Designing an antibody Fv against TonB

The target is the energy transducer TonB from a Gemmatimonadota bacterium, possibly just one domain of it. The site is a helical stretch with a neighbouring strand and loops, offering several arginines, some small side chains and exposed backbone.

Target sequence: MWDQDIEGQTLLRVRVNDVGRVDDVEIMQSSGHPALDTAAVRGARSLRFEPARRNGKRIEVWAQVPVEFSKQAQPGGGDRY

Starting Fv: VH: EVQLQQSGTVLARPGASVKMSCEASGYTSTVVEIHWVKQRPGQGLEWIGAILLYSGYISYIQKFKGKAKLTAVTSTTSVYMELSSLTNEDSAVYYCTLWDLSTGRDYWGQGTLVTVSA VL: EIVLTQSPVTLSVTPGDSVSLSCRASRDVNNYFHWFQQTSHESPRLLIKYADERASGIPSRFSGSGSGTDFTLSINSVETEDFGMYFCQQDGGFIATFGGGTKLEIK

Numbering is sequential along each chain and follows no antibody scheme. Binder residues are marked VH or VL, and unmarked residues belong to the target. Every structure and every shift in binding here comes from computation, with nothing measured.

In the starting model, VH Tyr54 lies against Ile27, Pro34 and Asp37, while VH Ser102 pairs with the strand backbone at Val25. VH Glu33 forms a salt bridge with Arg42, VL Tyr50 rests on Arg45 and Ser46, and VL Asp52 pairs with Arg21 and Arg48. Each mutant is made from and compared with the template, the best design so far, and its swaps are kept only if it becomes the new template.

The first mutant combines VH Y57R and G104S with VL Y50R and F94G, and predicted affinity falls sharply. No reliable pose emerges, so the new contacts are unknown. The VH positions make little or no contact beforehand, whereas VL Tyr50 covers Arg45 and Ser46 and VL Phe94 covers Trp2 and Arg42. Losing those rings is a plausible cause.

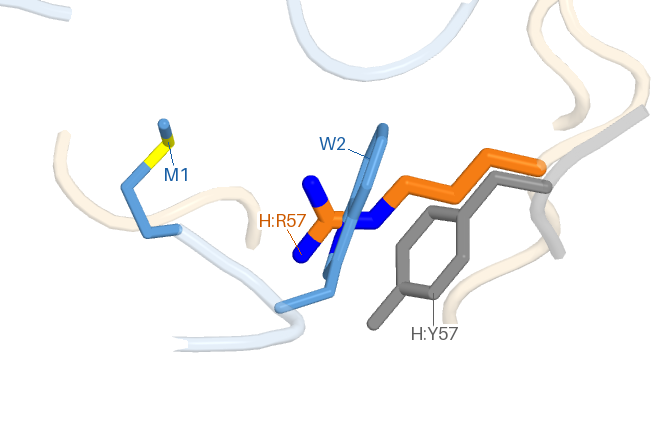
VH Y57R overlaid on the template pose near Met1 and Trp2, with the old side chain gray, the new one orange and target residues blue. The close-ups each come from a single predicted structure, whose polar contacts are dashed; the description keeps to bonds found in a majority of the models.

With VH L101V and T103E plus VL E53Q and D91W, predicted affinity again falls a long way. In the template, VH Leu101 leans on Arg42, and the backbones of VH Thr103 and VL Asp91 hydrogen bond to Arg45 and Arg42 respectively. Changing size and charge around these arginines may spoil the fit, but the mutant's pose is too uncertain to tell.

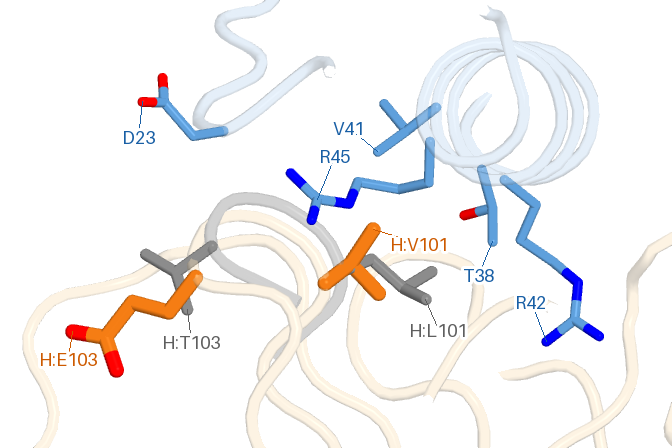
VH L101V and T103E on the template pose, with Asp23, Thr38, Val41, Arg42 and Arg45.

Pairing VL Y50A with VL F94Y lowers predicted affinity. Alanine removes the ring that covers Arg45 and Ser46, and tyrosine adds a hydroxyl to the ring beside Trp2 and Arg42. Either could matter, and the model settles on no clear arrangement.

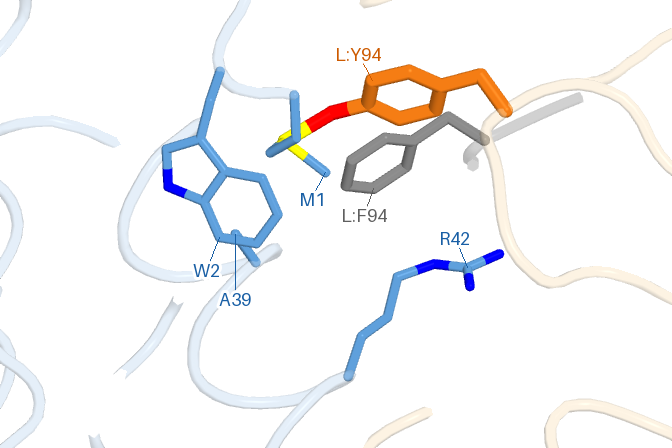
VL F94Y with Met1, Trp2, Ala39 and Arg42.

VH Y54W and S102Y together also bring a fall in predicted affinity. VH Tyr54 hydrogen bonds to Asp37, and VH Ser102 sits close enough to bond with the Val25 backbone. Larger rings may not fit these places, though there is no dependable pose to confirm it.

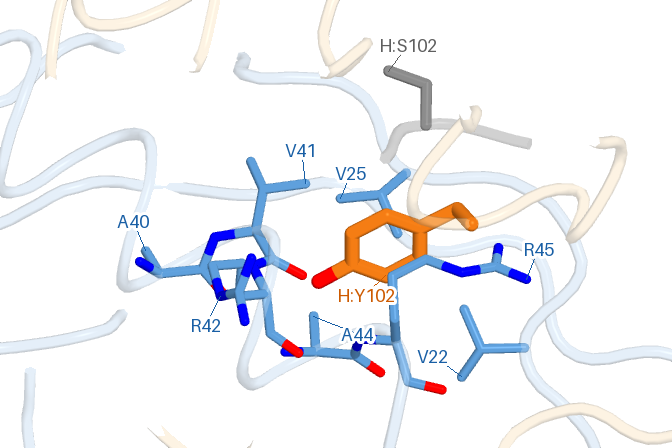
VH S102Y on the template pose, among Val22, Val25, Val41 and Arg45.

The next mutant carries VH L52D and Y57L with VL Y32Q and E53Q. Predicted affinity rises sharply, and this becomes the template. VH Asp52 packs against and hydrogen bonds to Thr38, which the leucine only grazes. VH Leu57 settles on Ala35 where the tyrosine has no steady partner, and VH Ser55 now reaches Ala35 too. VL Gln32 keeps the bond to the Arg42 backbone but gives up Ser46, while VL Gln53 lies against Arg21. A closer fit along the helix probably helps, although no swap can be credited alone.

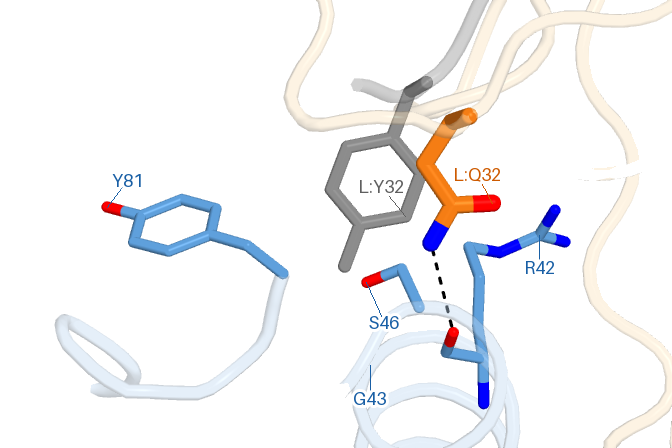
VL Y32Q with Arg42, Gly43, Ser46 and Tyr81.

VH L57N on its own sends predicted affinity steeply down. The Fv adopts a different pose, and leucine packing on Ala35 gives way to an asparagine bond with the Arg45 backbone. The nonpolar contact with Ala35 seems to help hold this template in place.

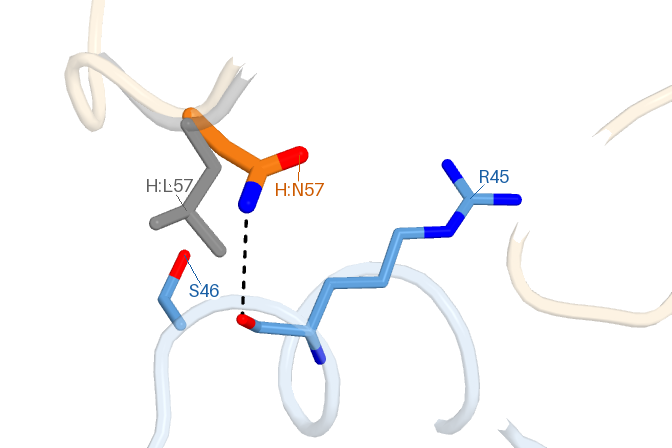
VH L57N with Arg45 and Ser46, the template overlaid on the mutant's pose.

For VH Y54W with VH L101R, the fall in predicted affinity is large. Tryptophan replaces the tyrosine bonded to Asp37, and arginine replaces a leucine lying loosely near Arg42 and Arg45. Crowding and charge repulsion are both possible, but the pose is unresolved.

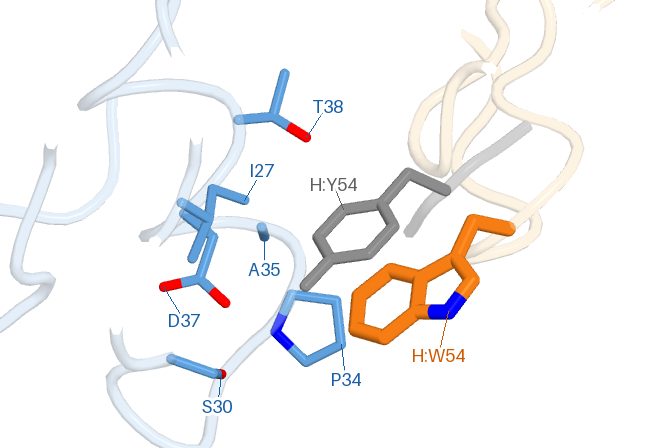
VH Y54W on the template pose, with Ile27, Pro34, Asp37 and Thr38.

Combining VH D52A and L57V with VL Q32F and G92L cuts predicted affinity heavily. VH Ala52 cannot keep the hydrogen bond to Thr38, and VH Val57 meets Pro34 instead of Ala35. VL Phe32 trades the bond to the Arg42 backbone for packing on Arg45 and Ser46, and VL Leu92 finds no lasting contact. VH Tyr54 also shifts toward Thr38 and Val41, losing Pro34 and its bond to Asp37. The new packing apparently does not repay the lost polar contacts.

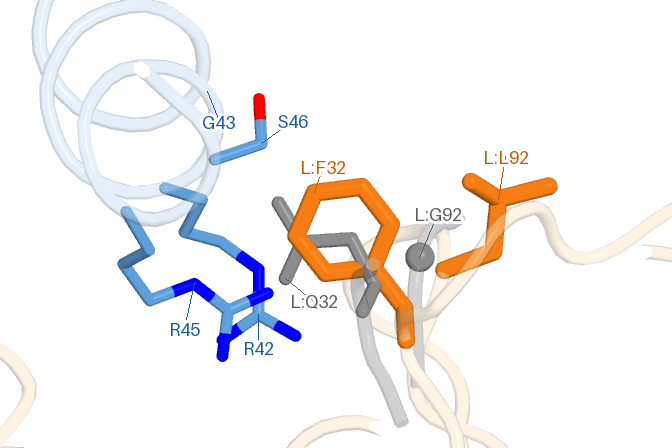
VL Q32F and G92L with Arg42, Gly43, Arg45 and Ser46.

After the single swap VL Y50L, predicted affinity falls sharply. Leucine still touches Arg45 but no longer Ser46, and VL Gln32 loses its bond to the Arg42 backbone. A like-charge approach between VL Lys49 and Arg45 disappears without rescuing the mutant. The broad, flat tyrosine ring likely suits this surface better than a branched chain.

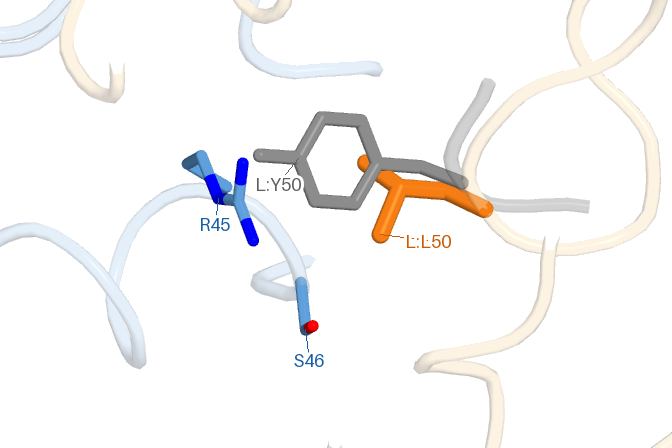
VL Y50L with Arg45 and Ser46.

VH G104P with VL N31D reduces predicted affinity. Locally the swaps look attractive: proline packs against Arg45, and VL Asp31 turns a glancing contact into a hydrogen bond with Ser46 and a salt bridge with Arg48. However, VL Asp52 loses its own bridge to Arg48, so the new acid may simply take over an existing partner. The contacts do not fully explain the fall.

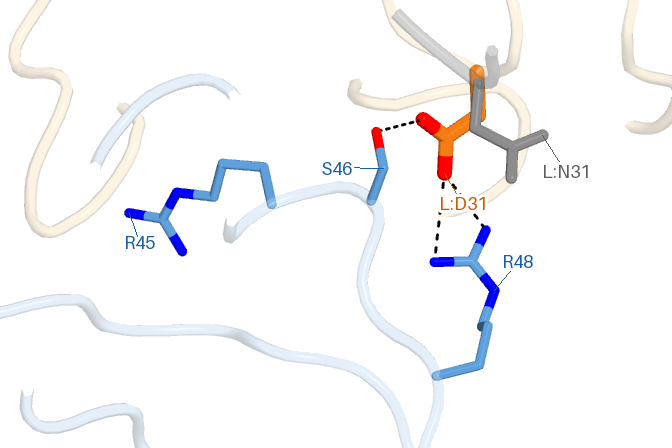
VL N31D with Arg45, Ser46 and Arg48.

When VH Y54F joins VL Y50A, D52E and G92N, predicted affinity drops far below the template's. The swaps remove the hydroxyl near Asp37, strip the ring from Arg45 and Ser46, and lengthen the acid that pairs with Arg21 and Arg48. The mutant cannot be placed with confidence, and these effects cannot be separated.

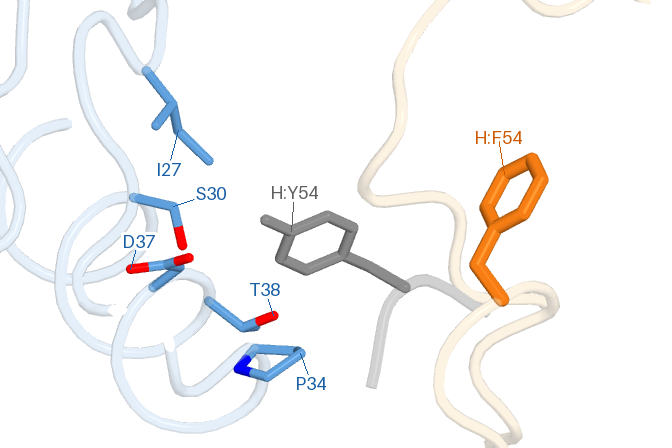
VH Y54F on the template pose, with Ile27, Pro34 and Asp37.

A mutant with VH Y54F, S55M and L57V plus VL D52Y shows a steep fall in predicted affinity. The VH swaps reshape the surface facing Pro34, Ala35 and Asp37, and VL Tyr52 has no charge to offer Arg21 and Arg48. Either region could be responsible, as no trustworthy pose is found.

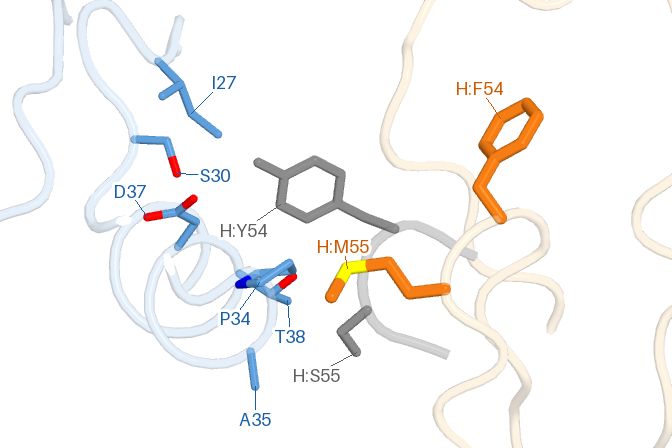
VH Y54F and S55M on the template pose, with Ile27, Pro34, Ala35 and Asp37.

VH L101F leaves predicted affinity about level, and the template stays. Phenylalanine lies against Arg42 where leucine only brushes the helix, and VH Val31 gains contact with Val41. There appears to be room for a ring here, but little reward for it.

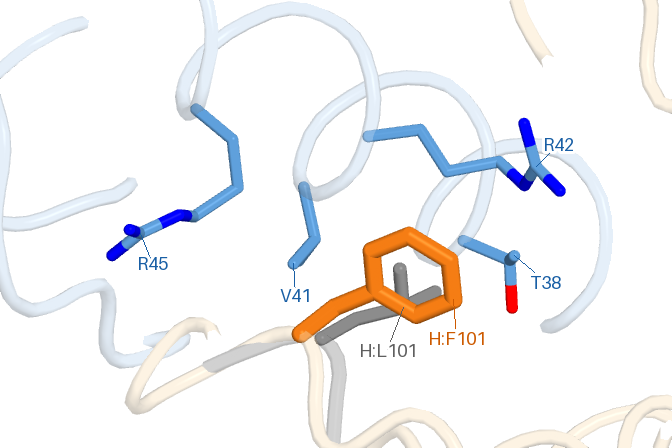
VH L101F with Thr38, Val41, Arg42 and Arg45.

With VH D106E and VL N31S, predicted affinity rises, and both swaps enter the template. Neither acid at VH 106 holds a steady contact with the target, and VL Ser31 skims Ser46 and Arg48 much as the asparagine does. The contacts do not account for this gain.

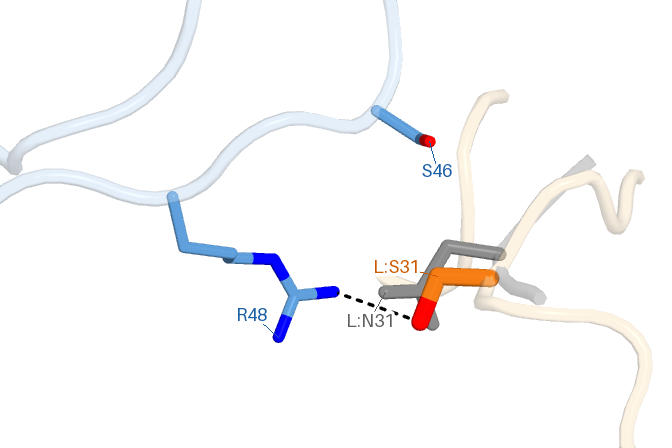
VL N31S with Ser46 and Arg48.

Swapping in VH S55D and S102N makes predicted affinity fall sharply. In the template, VH Ser55 sits on Pro34 and Ala35, a nonpolar patch where a charge could be costly, and VH Ser102 bonds to Val25 and Arg45. The pose is uncertain, and this mutant alone cannot show which swap matters.

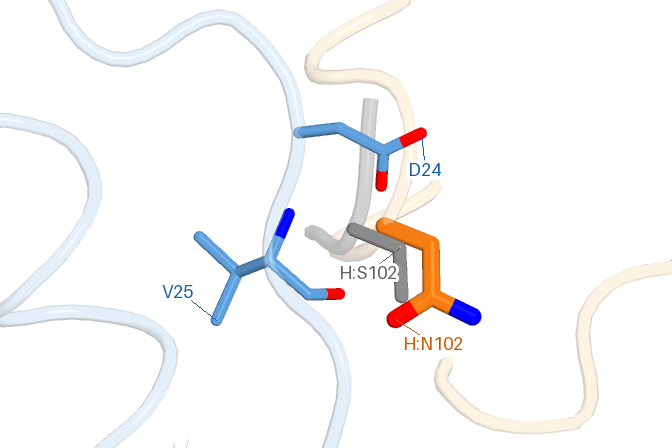
VH S102N on the template pose, with Asp24 and Val25.

VH G104D together with VL S31K produces a large drop in predicted affinity. Both original residues are small and touch the target only lightly. Lysine would bring positive charge near Arg48, and aspartate adds bulk and charge to a possibly tight spot by Arg45, but without a reliable pose these remain guesses.

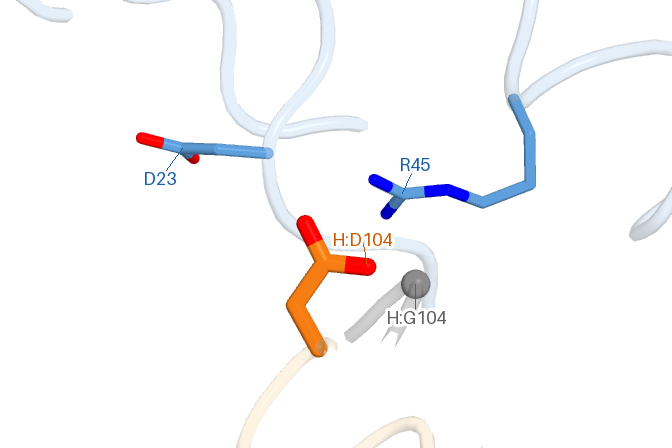
VH G104D on the template pose, with Asp23 and Arg45.

Made alone, VL Y50R lowers predicted affinity steeply. The arginine still lies on Arg45, now setting like charges side by side, and no longer covers Ser46. VL Asp52 loses its bridge to Arg48, and VL Phe94 leaves Arg42. As with leucine, the missing ring probably matters, here with repulsion added.

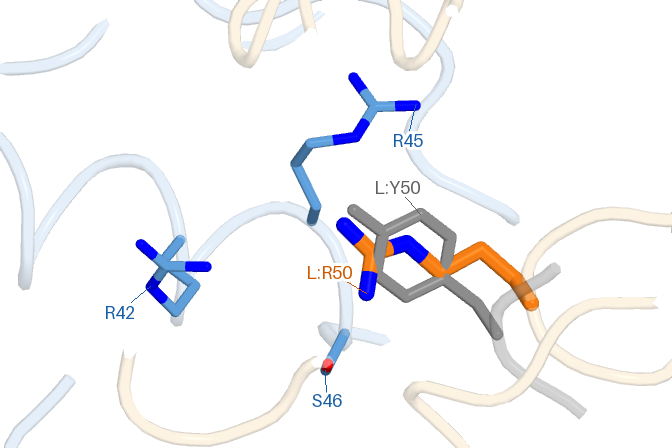
VL Y50R with Arg42, Arg45 and Ser46.

VH S102N by itself raises predicted affinity and joins the template. Asparagine keeps the serine's hydrogen bonds to Val25 and Arg45. Elsewhere, VH Val31 gains Val41 and the VH Leu101 backbone bonds to Arg45, suggesting a closer seating of the loops. This result also points to VH S55D as the harmful member of the earlier pair.

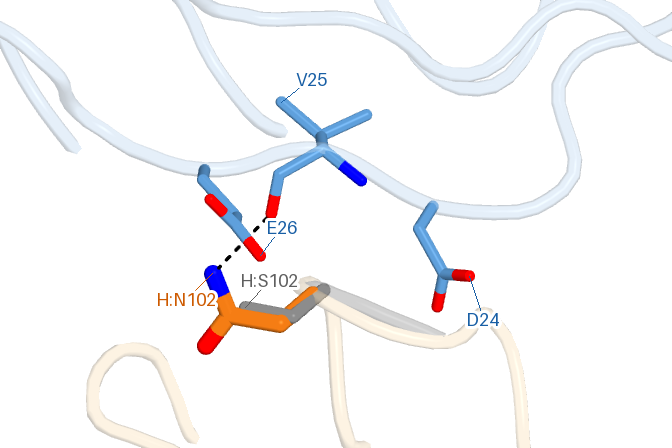
VH S102N with Asp24, Val25 and Glu26.

That mutant is the best design overall, with predicted affinity far above the start. It carries VH L52D, Y57L, S102N and D106E, and VL N31S, Y32Q and E53Q.

Final Fv: VH: EVQLQQSGTVLARPGASVKMSCEASGYTSTVVEIHWVKQRPGQGLEWIGAIDLYSGLISYIQKFKGKAKLTAVTSTTSVYMELSSLTNEDSAVYYCTLWDLNTGREYWGQGTLVTVSA VL: EIVLTQSPVTLSVTPGDSVSLSCRASRDVNSQFHWFQQTSHESPRLLIKYADQRASGIPSRFSGSGSGTDFTLSINSVETEDFGMYFCQQDGGFIATFGGGTKLEIK

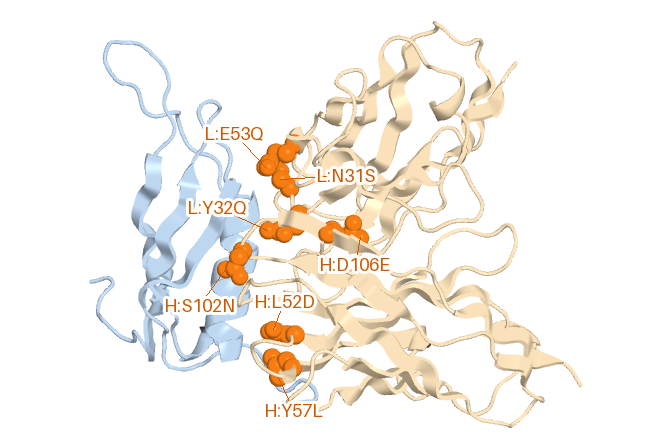
The final complex, with TonB pale blue, the Fv pale orange and side chains that differ from the start as orange spheres.

Against this target, the predictions favor a close fit from Pro34 to Thr38: tyrosine at VH 54, a small uncharged residue at VH 55, leucine at VH 57 and a hydrogen-bonding aspartate at VH 52. At the strand, they favor a compact polar residue at VH 102 that keeps the backbone pairing with Val25, with asparagine ahead of serine. Around the arginines, the best model uses acids and rings, with VH Glu33 and VL Phe94 at Arg42, VL Asp52 at Arg21 and Arg48, and VL Tyr50 across Arg45 and Ser46. Neutral polar residues at VL 31, 32 and 53 complete that side, and VH 101 accepts leucine or phenylalanine.

The clearest things to avoid, by prediction, are replacing VL Tyr50, putting asparagine at VH 57 and putting an acid at VH 55. Combined swaps argue more tentatively against bulkier rings at VH 54 and 102 and new positive charges at VH 101 and VL 31. An added contact does not by itself raise predicted affinity, particularly when it displaces one already there.